A phenylalanine on a helix is the landmark of this site on a DUF3077 domain-containing protein from Pseudomonas. A histidine and a lysine lie on a neighbouring helix, and a charged tail follows it. All structures and binding effects described here came from prediction, not measurement.

Target: MTTPSWNSLLPGHQSMKTMSADELGAVEQASGDYLAVLANGISGIGHMLACTASNSETGISSSAVTDIGWMLESLGVLISNLSDTRNSADFLLTEVKVGE

Starting antibody Fv: VH: DVQLQESGPSLVKPSQTLSLTCSVTGDSKTRGSWSWIRKFPGNRLEYMGYVNYDGDTYYNPSLKSRISITRDTSKNQYYLDLNSVTTEDTATYYCANLRREYWGQGTLVTVSA VL: DIVLTQSPATLSVTPGNSVSLSCRASQSVSRKLHWYQQKSHESPRLLIKYVSQRLSGIPSRFRGRGRGTRFRLSINSVETEDFGMYFCQQGKELPWTFGGGTKLEIK

Here is the predicted structure of the unmutated complex.
């Protein structure tokens, strides 16, 4: 029995080999869009943490920091897996036209 | 399950045209591009060109005026023609769909008088 | 054409030991560098795409790293089935080009 992970929820290279050029283009675009959203979100969380840490009277709890830590760990794995999915779509689109 | 098989003469005389056929069988149809790659004695690999799903072609500039890659979609066959061959064209010729990891077994073509 | 230079030309190793193969490009290929294995009398087999992404069924002992012009393929704890030729291939610009290969052989 294996622990579920982000890569079990995303299309992999083998399942994508039978996709059409349009389907591959959609996967590439969506993966790229979500990577941009995640990068901006992580930057925003980092900014908030820096502002909070610079104020010694903020009252942020250790449990809240712990929860954020677990979330960022999981999102890091997701980012890695989304990057792999995007690269697989791009690889399979090489030498193939995609409609606009 | 997709399978690729190269066929054609194993011996060609200098100045003639080398003609090979790649026969594709199995579930995959016309997706992606179909390429020819050759491996020279001494293990050097050279990418020769492709024909893709839309019928577009690419040829390595090193072969430009000598090479033609065509297809017959009704037979699911892909063809390599290499004109005016010399002994330097002696190699094992592969057809492949590189990005989908389908390769033929390769066929040795010797160019000699 | 982008020239890929592989070193060493031959690596002799005792099974169980680890090795590292080098591939250098004459100009940047970004991360569009792929690794193939070819055993005697077989067609090339894609191991790793985009520097580090193993294909399905490729053991985790195969690891790729690098970017730009310098790339490496590591094989941790080499097994007897790993012996053969290894080629890098750039997918940055046509024509696609291959390295000259590294032969991995039993010591």
């Amino acid at each position: 029995m294996t622990t579920p992970s982000w890569n079990s929820l995303l299309p992999g290279h083998q399942s994508m080999k039978t996709m059409s050029a349009d389907e591959l283009g959609a996967v590439e675009q969506a993966s790229g869009d979500y990577l941009a959203v995640l990068a901006n979100g992580i930057s925003g969380i980092g900014h908030m943490l820096a502002c909070t840490a610079s104020n010694s009277e903020t009252g942020i709890s250790s449990s809240a920091v712990t929860d954020i830590g677990w979330m960022l760990e999981s999102l890091g794995v997701l980012i890695s897996n989304l990057s792999d999915t995007r690269n697989s779509a791009d690889f399979l689109l090489t030498e193939v036209k995609v409609g606009e | 399950d997709v399978q690729l098989q190269e066929s054609g003469p194993s011996l060609v005389k200098p100045s003639q045209t080398l003609s090979l056929t790649c026969s594709v069988t199995g579930d995959s149809k016309t997706r992606g591009s179909w390429s020819w790659i050759r491996k020279f004695p001494g293990n050097r690999l050279e990418y020769m060109g492709y024909v893709n799903y839309d019928g577009d072609t690419y040829y390595n500039p090193s072969l430009k005026s000598r090479i033609s890659i065509t297809r017959d979609t009704s037979k699911n066959q892909y063809y390599l023609d290499l004109n005016s061959v010399t002994t330097e064209d002696t190699a094992t010729y592969y057809c492949a769909n590189l990005r989908r990891e389908y390769w033929g077994q390769g066929t040795l073509v010797t160019v000699s008088a | 054409d982008i020239v890929l230079t592989q070193s060493p030309a031959t690596l002799s190793v005792t099974p169980g030991n680890s090795v590292s193969l080098s591939c250098r490009a004459s100009q940047s290929v970004s991360r569009k560098l792929h690794w193939y294995q070819q055993k005697s009398h077989e067609s090339p087999r894609l191991l790793i795409k985009y520097v580090s992404q193993r294909l399905s069924g490729i053991p985790s002992r195969f690891r790729g790293r690098g970017r730009g012009t310098r790339f490496r393929l590591s094989i941790n704890s080499v097994e007897t089935e790993d012996f053969g030729m290894y080629f890098c291939q750039q997918g940055k610009e046509l024509p696609w080009t291959f390295g000259g290969g590294t032969k991995l052989e039993i010591k």

Binder residues are marked HC (heavy chain) or LC (light chain), and unmarked residues are the target's. Numbering is sequential along each chain. At the start, the LC surrounded F91, HC CDR3 reached H13, K17 and L92, and both chains met E95. Each round was compared with the reference, the best design up to that point.

## Round 1: HC N52K, LC L94H

As far as predicted binding went, HC N52K with LC L94H was detrimental. HC N52 in CDR2 had hydrogen-bonded to the E95 backbone, while LC L94 in CDR3 only grazed E95. The variant could not be placed reliably, but a lysine near K97 may have brought repulsion.

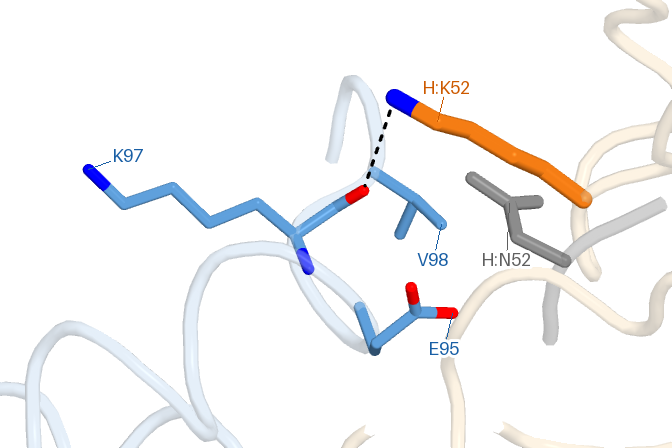
HC N52K near target E95, K97 and V98, with the old side chain gray, the new one orange and target residues blue. In every panel, a dashed line is a polar contact in that particular model; the text follows the consensus of the predictions, so the two can differ.

## Round 2: HC R100G

With HC R100G introduced, predicted affinity fell sharply. This CDR3 arginine had hydrogen-bonded with K17 and rested against K17 and L92. The variant's pose was uncertain, but glycine removes the side chain and loosens the loop, probably undoing a bridge between the target's helices.

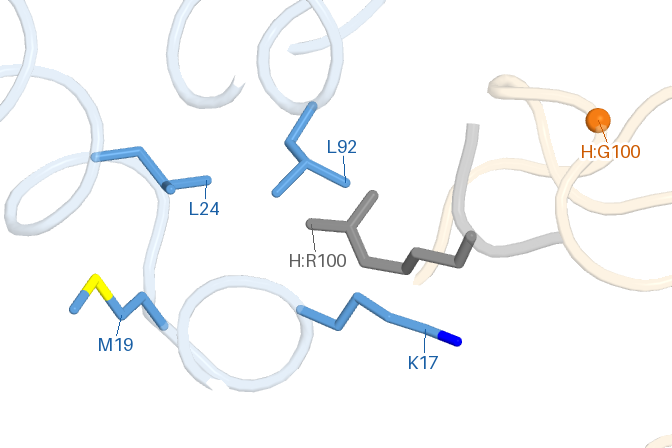
HC R100G, laid onto the earlier design's pose, with target K17, M19, L24 and L92.

## Round 3: HC D54E, LC Y50F

The form with HC D54E and LC Y50F was predicted to grip the target less tightly. LC Y50 in CDR2 had lain against N87 and F91 and hydrogen-bonded to D90, whereas HC D54 only brushed K97. No dependable pose emerged. Phenylalanine lacks the hydroxyl for the D90 bond, a plausible but unisolated cause.

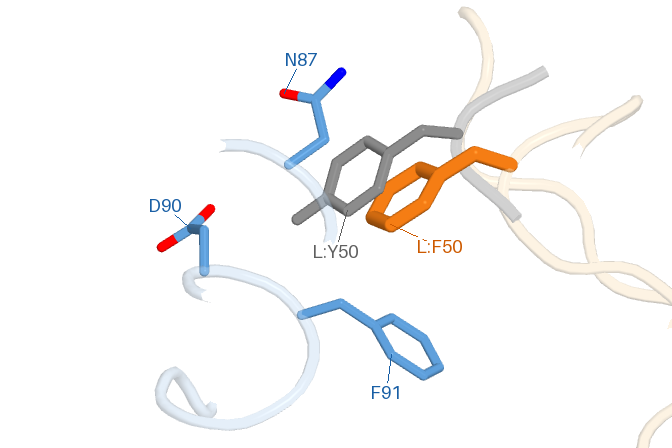
LC Y50F with target N87, D90 and F91.

## Round 4: HC unchanged, LC L55N

For predicted binding, LC L55N was detrimental. The CDR2 leucine had leaned on H13. The new contacts were unresolved, but a polar amide probably makes a poorer cushion for the histidine ring.

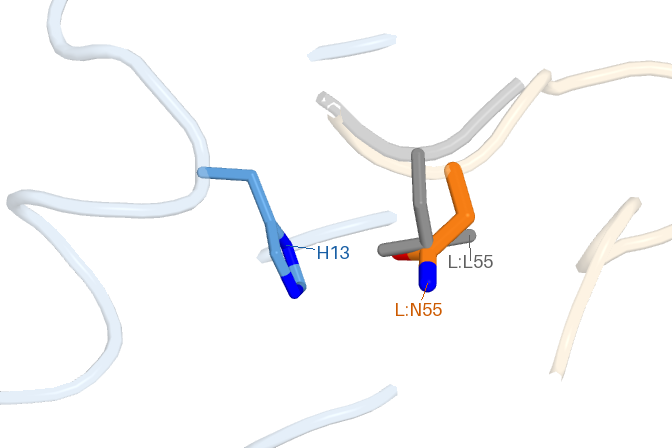
LC L55N beside target H13.

## Round 5: HC Y50S, D54E, R99K

With HC Y50S, D54E and R99K introduced, computed affinity fell. HC Y50 had pressed against E95, HC D54 had skimmed K97, and HC R99 had stretched across F91, L92 and T94. Serine and lysine offer less surface than the residues they replaced, but without a trustworthy pose the cause stayed open.

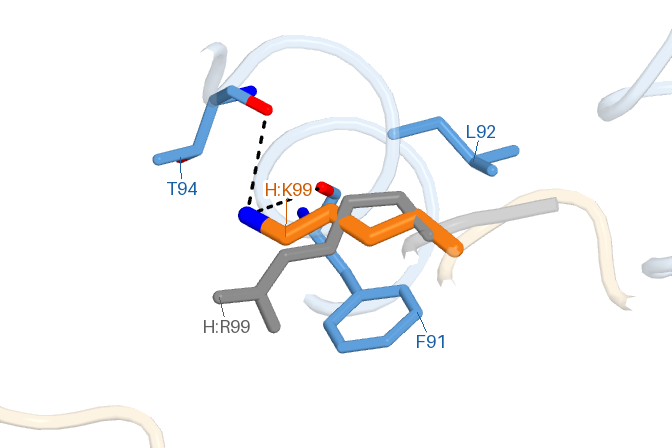
HC R99K with target F91, L92 and T94.

## Round 6: HC Y50N, R99Y

The form with HC Y50N and R99Y was predicted to grip more tightly, and became the reference. In CDR2, HC N50 made a hydrogen bond to E95 where tyrosine had only rested, although HC S33 lost its own. In CDR3, HC Y99 kept F91 and T94 and exchanged L92 for E95. An amide suits a carboxylate and a ring suits F91, so either swap could have helped.

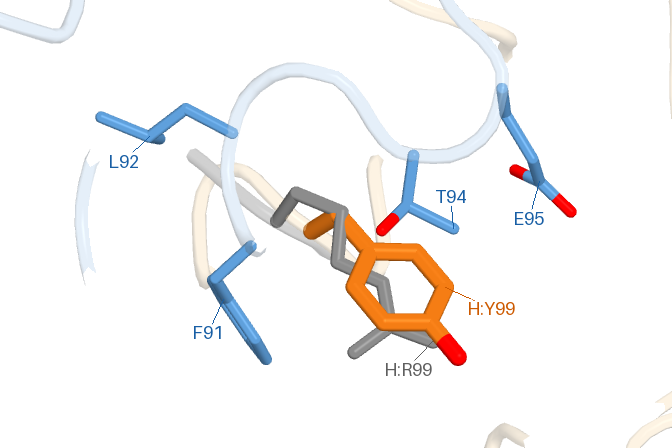
HC R99Y with target F91, L92, T94 and E95.

## Round 7: LC S56E

As far as modelled binding went, LC S56E was beneficial, and it was carried forward. The CDR2 serine had made no lasting contact, while glutamate lay against Q14 and hydrogen-bonded to its backbone. The longer reach probably helped. Elsewhere, HC R31 gained a bond to the T18 backbone and LC L55 slipped off H13.

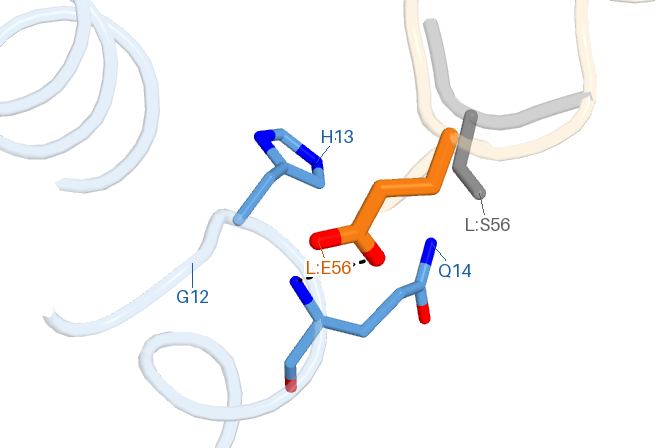
LC S56E with target G12, H13 and Q14.

## Round 8: HC N52Y, LC S30E, K49F

With HC N52Y, LC S30E and LC K49F introduced, predicted affinity rose, and all three entered the reference. HC N52 had by then only grazed K97, while tyrosine lay against both E95 and K97. At framework position LC 49, phenylalanine gave up lysine's hydrogen bonds to H13 and S88 but still touched both, along with F91. Added ring surface may explain the gain, since LC 30 stayed off the target.

HC S33 also regained its E95 bond and LC L55 returned to H13, while LC E56 lost its bond to Q14.

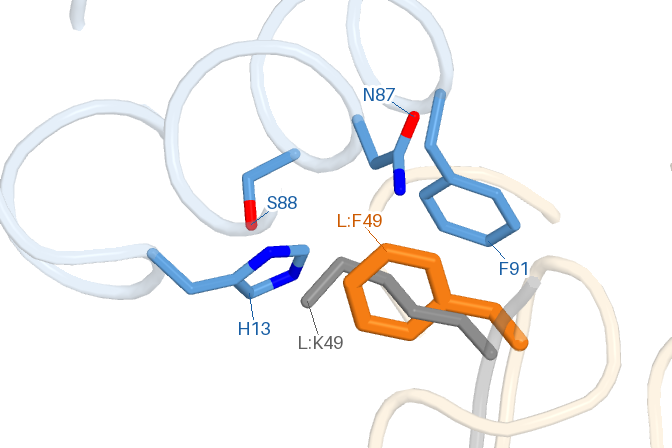
LC K49F with target H13, N87, S88 and F91.

## Round 9: HC Y99V

The HC Y99V form was expected to grip less tightly. Valine kept F91 and T94 but touched L92 instead of E95, and the backbone bond between HC S33 and E95 disappeared. This lone swap suggested that the tyrosine offered more than simple hydrophobicity, perhaps a broad face spanning F91 to E95.

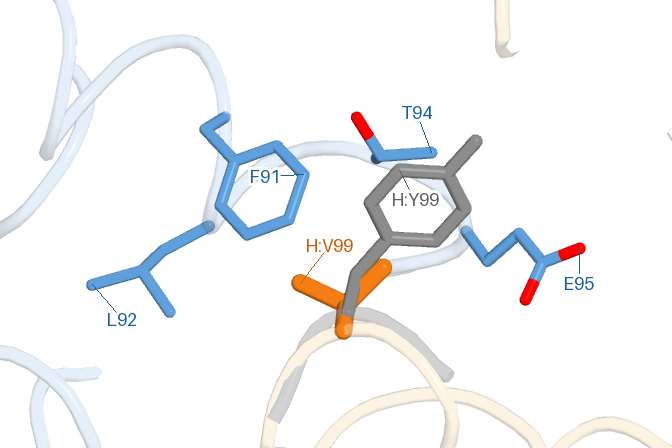
HC Y99V with target F91, L92, T94 and E95.

## Round 10: HC Y52D, Y99R, LC L55V

For predicted binding, HC Y52D and Y99R with LC L55V were strongly detrimental. The swaps removed the rings against E95, K97 and F91 and shortened the side chain beside H13. No reliable pose was found, so repulsion between the new aspartate and E95 was only one possible contributor.

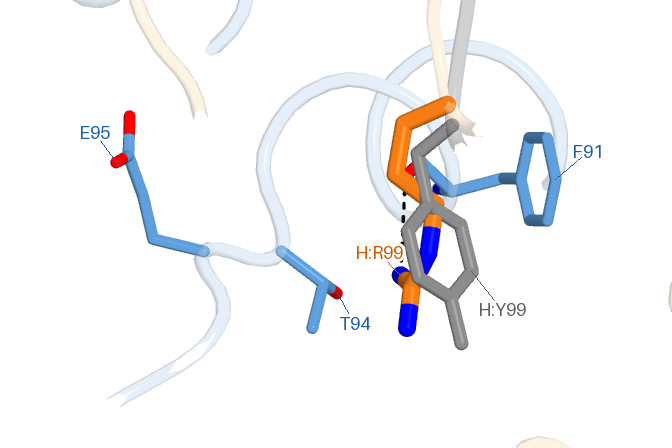
HC Y99R with target F91, T94 and E95.

## Round 11: HC S33A, R100F

With HC S33A and R100F introduced, computed affinity fell steeply. Alanine in CDR1 still touched E95 but lost serine's hydrogen bonds. Phenylalanine made no lasting contact, whereas arginine had bonded to the K17 and L92 backbones, so bulk alone seemed no substitute. New contacts nearby, including HC K29 against K17, did not compensate.

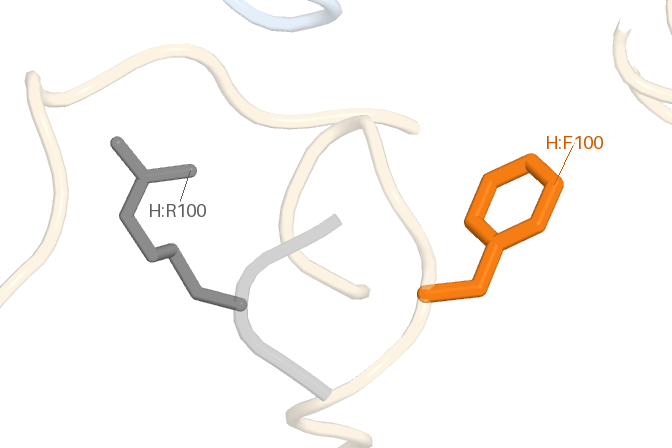
HC R100F, with the old binder laid onto the new pose and no target residue near enough to draw.

## Round 12: HC E101Q

The HC E101Q form was predicted to hold the target less tightly. Glutamine kept this CDR3 position's hydrogen bond to H13 but lost the salt bridge to K17. Because the side chains are nearly the same size, the charge probably mattered, though some CDR1 and CDR2 contacts also lapsed.

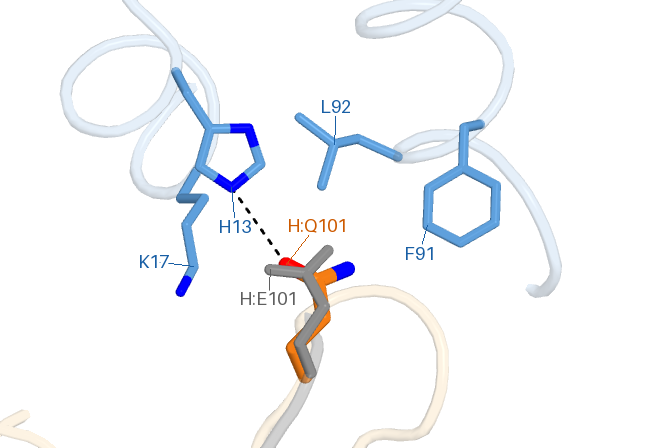
HC E101Q with target H13, K17, F91 and L92.

## Round 13: HC S33A, Y99S, LC F49Y

As far as predicted binding went, HC S33A and Y99S with LC F49Y were detrimental. LC Y49 kept the ring contacts and added a hydrogen bond to S88. HC S99 touched F91 and L92 and made backbone bonds to H13 and E95, but left T94. HC A33 kept its backbone bond to E95, yet side-chain bonds to that glutamate vanished at HC 33, 47 and 50, probably outweighing the gains.

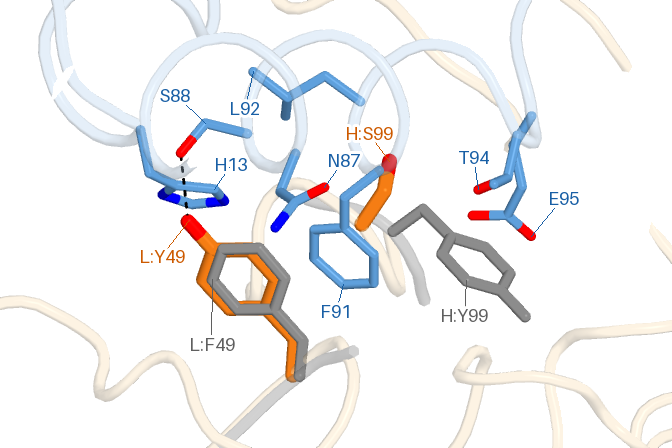
HC Y99S and LC F49Y with target H13, N87, S88, F91, L92, T94 and E95.

## Round 14: HC N50K, D56R, LC L55H

With HC N50K, HC D56R and LC L55H introduced, modelled affinity dropped sharply. HC K50 replaced a hydrogen bond to E95 with a salt bridge, and LC H55 still touched H13. In CDR2, HC R56 lost aspartate's salt bridge to K97 and lay against V98 instead. Charge reversal beside K97 was a likely culprit, though it was not tested alone.

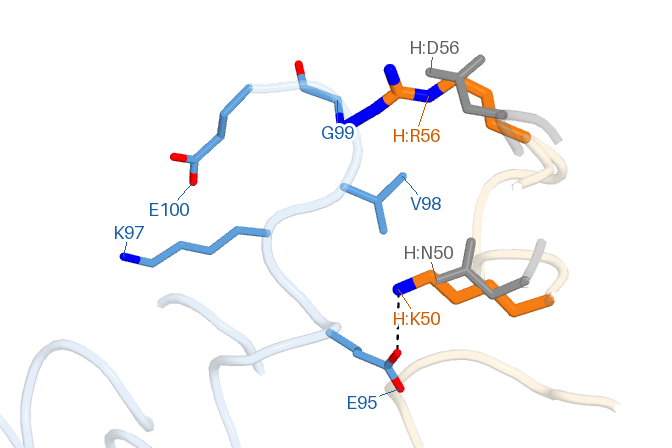
HC D56R and N50K with target E95, K97, V98, G99 and E100.

## Round 15: HC S35N, R100G

The form with HC S35N and R100G was predicted to grip far less tightly. Glycine scarcely reached K17, and arginine's bonds to K17 and L92 were gone. HC 35 in CDR1 lost its faint contact with E95, and HC Y47 and N50 lost their bonds to it. Round 2 suggested that the glycine could explain much of the drop.

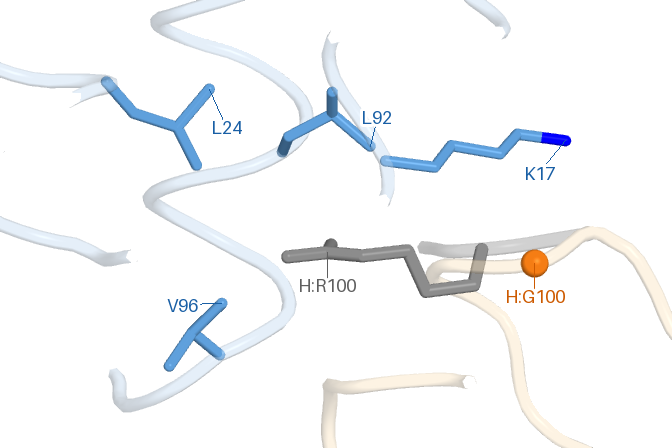
HC R100G with target K17, L24, L92 and V96.

## Round 16: HC N50Y, Y52N

For computed binding, restoring the starting residues with HC N50Y and Y52N was detrimental. HC Y50 only brushed E95 where asparagine had hydrogen-bonded, and HC N52 lost the ring's contacts with E95 and K97. The tail seemed to prefer the small donor at HC 50 and the ring at HC 52.

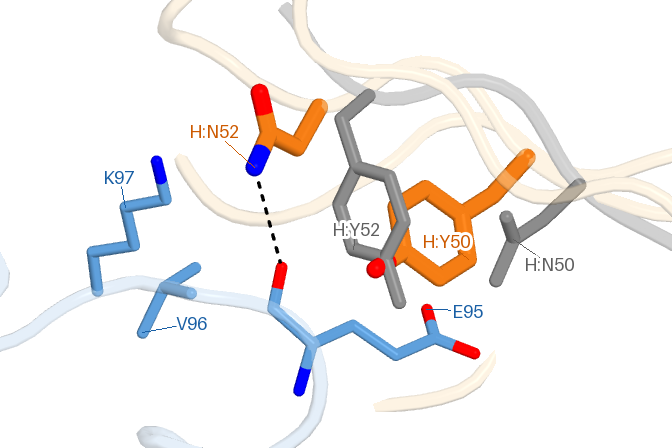
HC Y52N and N50Y with target E95, V96 and K97.

## Round 17: HC S33R, LC F49L, L55A

With HC S33R, LC F49L and LC L55A introduced, predicted affinity fell a long way. HC R33 touched E95 without serine's hydrogen bonds and put a positive charge close to K97. LC L49 kept H13 and F91 but lost S88, and LC A55 no longer reached H13. Repulsion and thinner packing may both have contributed.

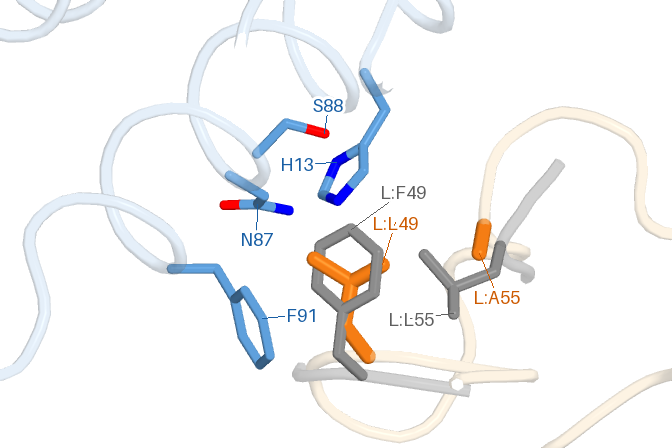
LC F49L and L55A with target H13, N87, S88 and F91.

## Round 18: HC Y52N, LC L94V

The form with HC Y52N and LC L94V was expected to grip less tightly. Asparagine only skimmed E95 and V98, where tyrosine had lain against E95 and K97. Valine lost leucine's already marginal contact with E95. As in round 16, the missing ring was a plausible cause, though not an isolated one.

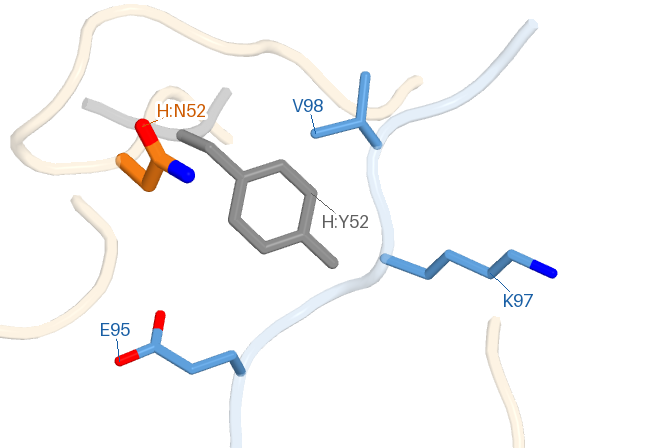
HC Y52N with target E95, K97 and V98.

## What the target favors

The round 8 design was the best overall, with far better predicted binding than the start and moderate confidence in its modelled interface. It carried HC Y50N, N52Y and R99Y, and LC S30E, K49F and S56E.

Final design: VH: DVQLQESGPSLVKPSQTLSLTCSVTGDSKTRGSWSWIRKFPGNRLEYMGNVYYDGDTYYNPSLKSRISITRDTSKNQYYLDLNSVTTEDTATYYCANLYREYWGQGTLVTVSA VL: DIVLTQSPATLSVTPGNSVSLSCRASQSVERKLHWYQQKSHESPRLLIFYVSQRLEGIPSRFRGRGRGTRFRLSINSVETEDFGMYFCQQGKELPWTFGGGTKLEIK

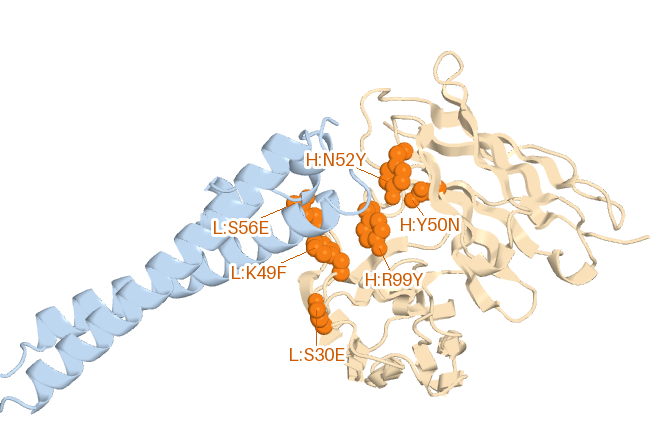
The whole final complex, with the target pale blue, the binder pale orange and side chains that differ from the start as orange spheres.

The predictions favored an aromatic, hydrophobic surround for F91, built from HC Y99 and LC H34, L46, F49 and Y50. Around E95 they favored hydrogen-bond donors at HC S33, Y47 and N50 and LC W96, with HC Y52 lying alongside. The target's lysines were paired with acids: HC E101 for K17, and HC D54 and D56 for K97. HC R100 linked K17 to L92, while LC L55 and E56 met the region around H13.

The clearest predicted preferences, from single swaps, were for arginine at HC 100, tyrosine at HC 99, glutamate at HC 101 and LC 56, and leucine at LC 55. Every design lacking HC R100 fared far worse. The predictions also argued against shrinking the ring at HC 99 or neutralizing HC 101 and, less directly, against placing positive charge near K97 or stripping donors from E95.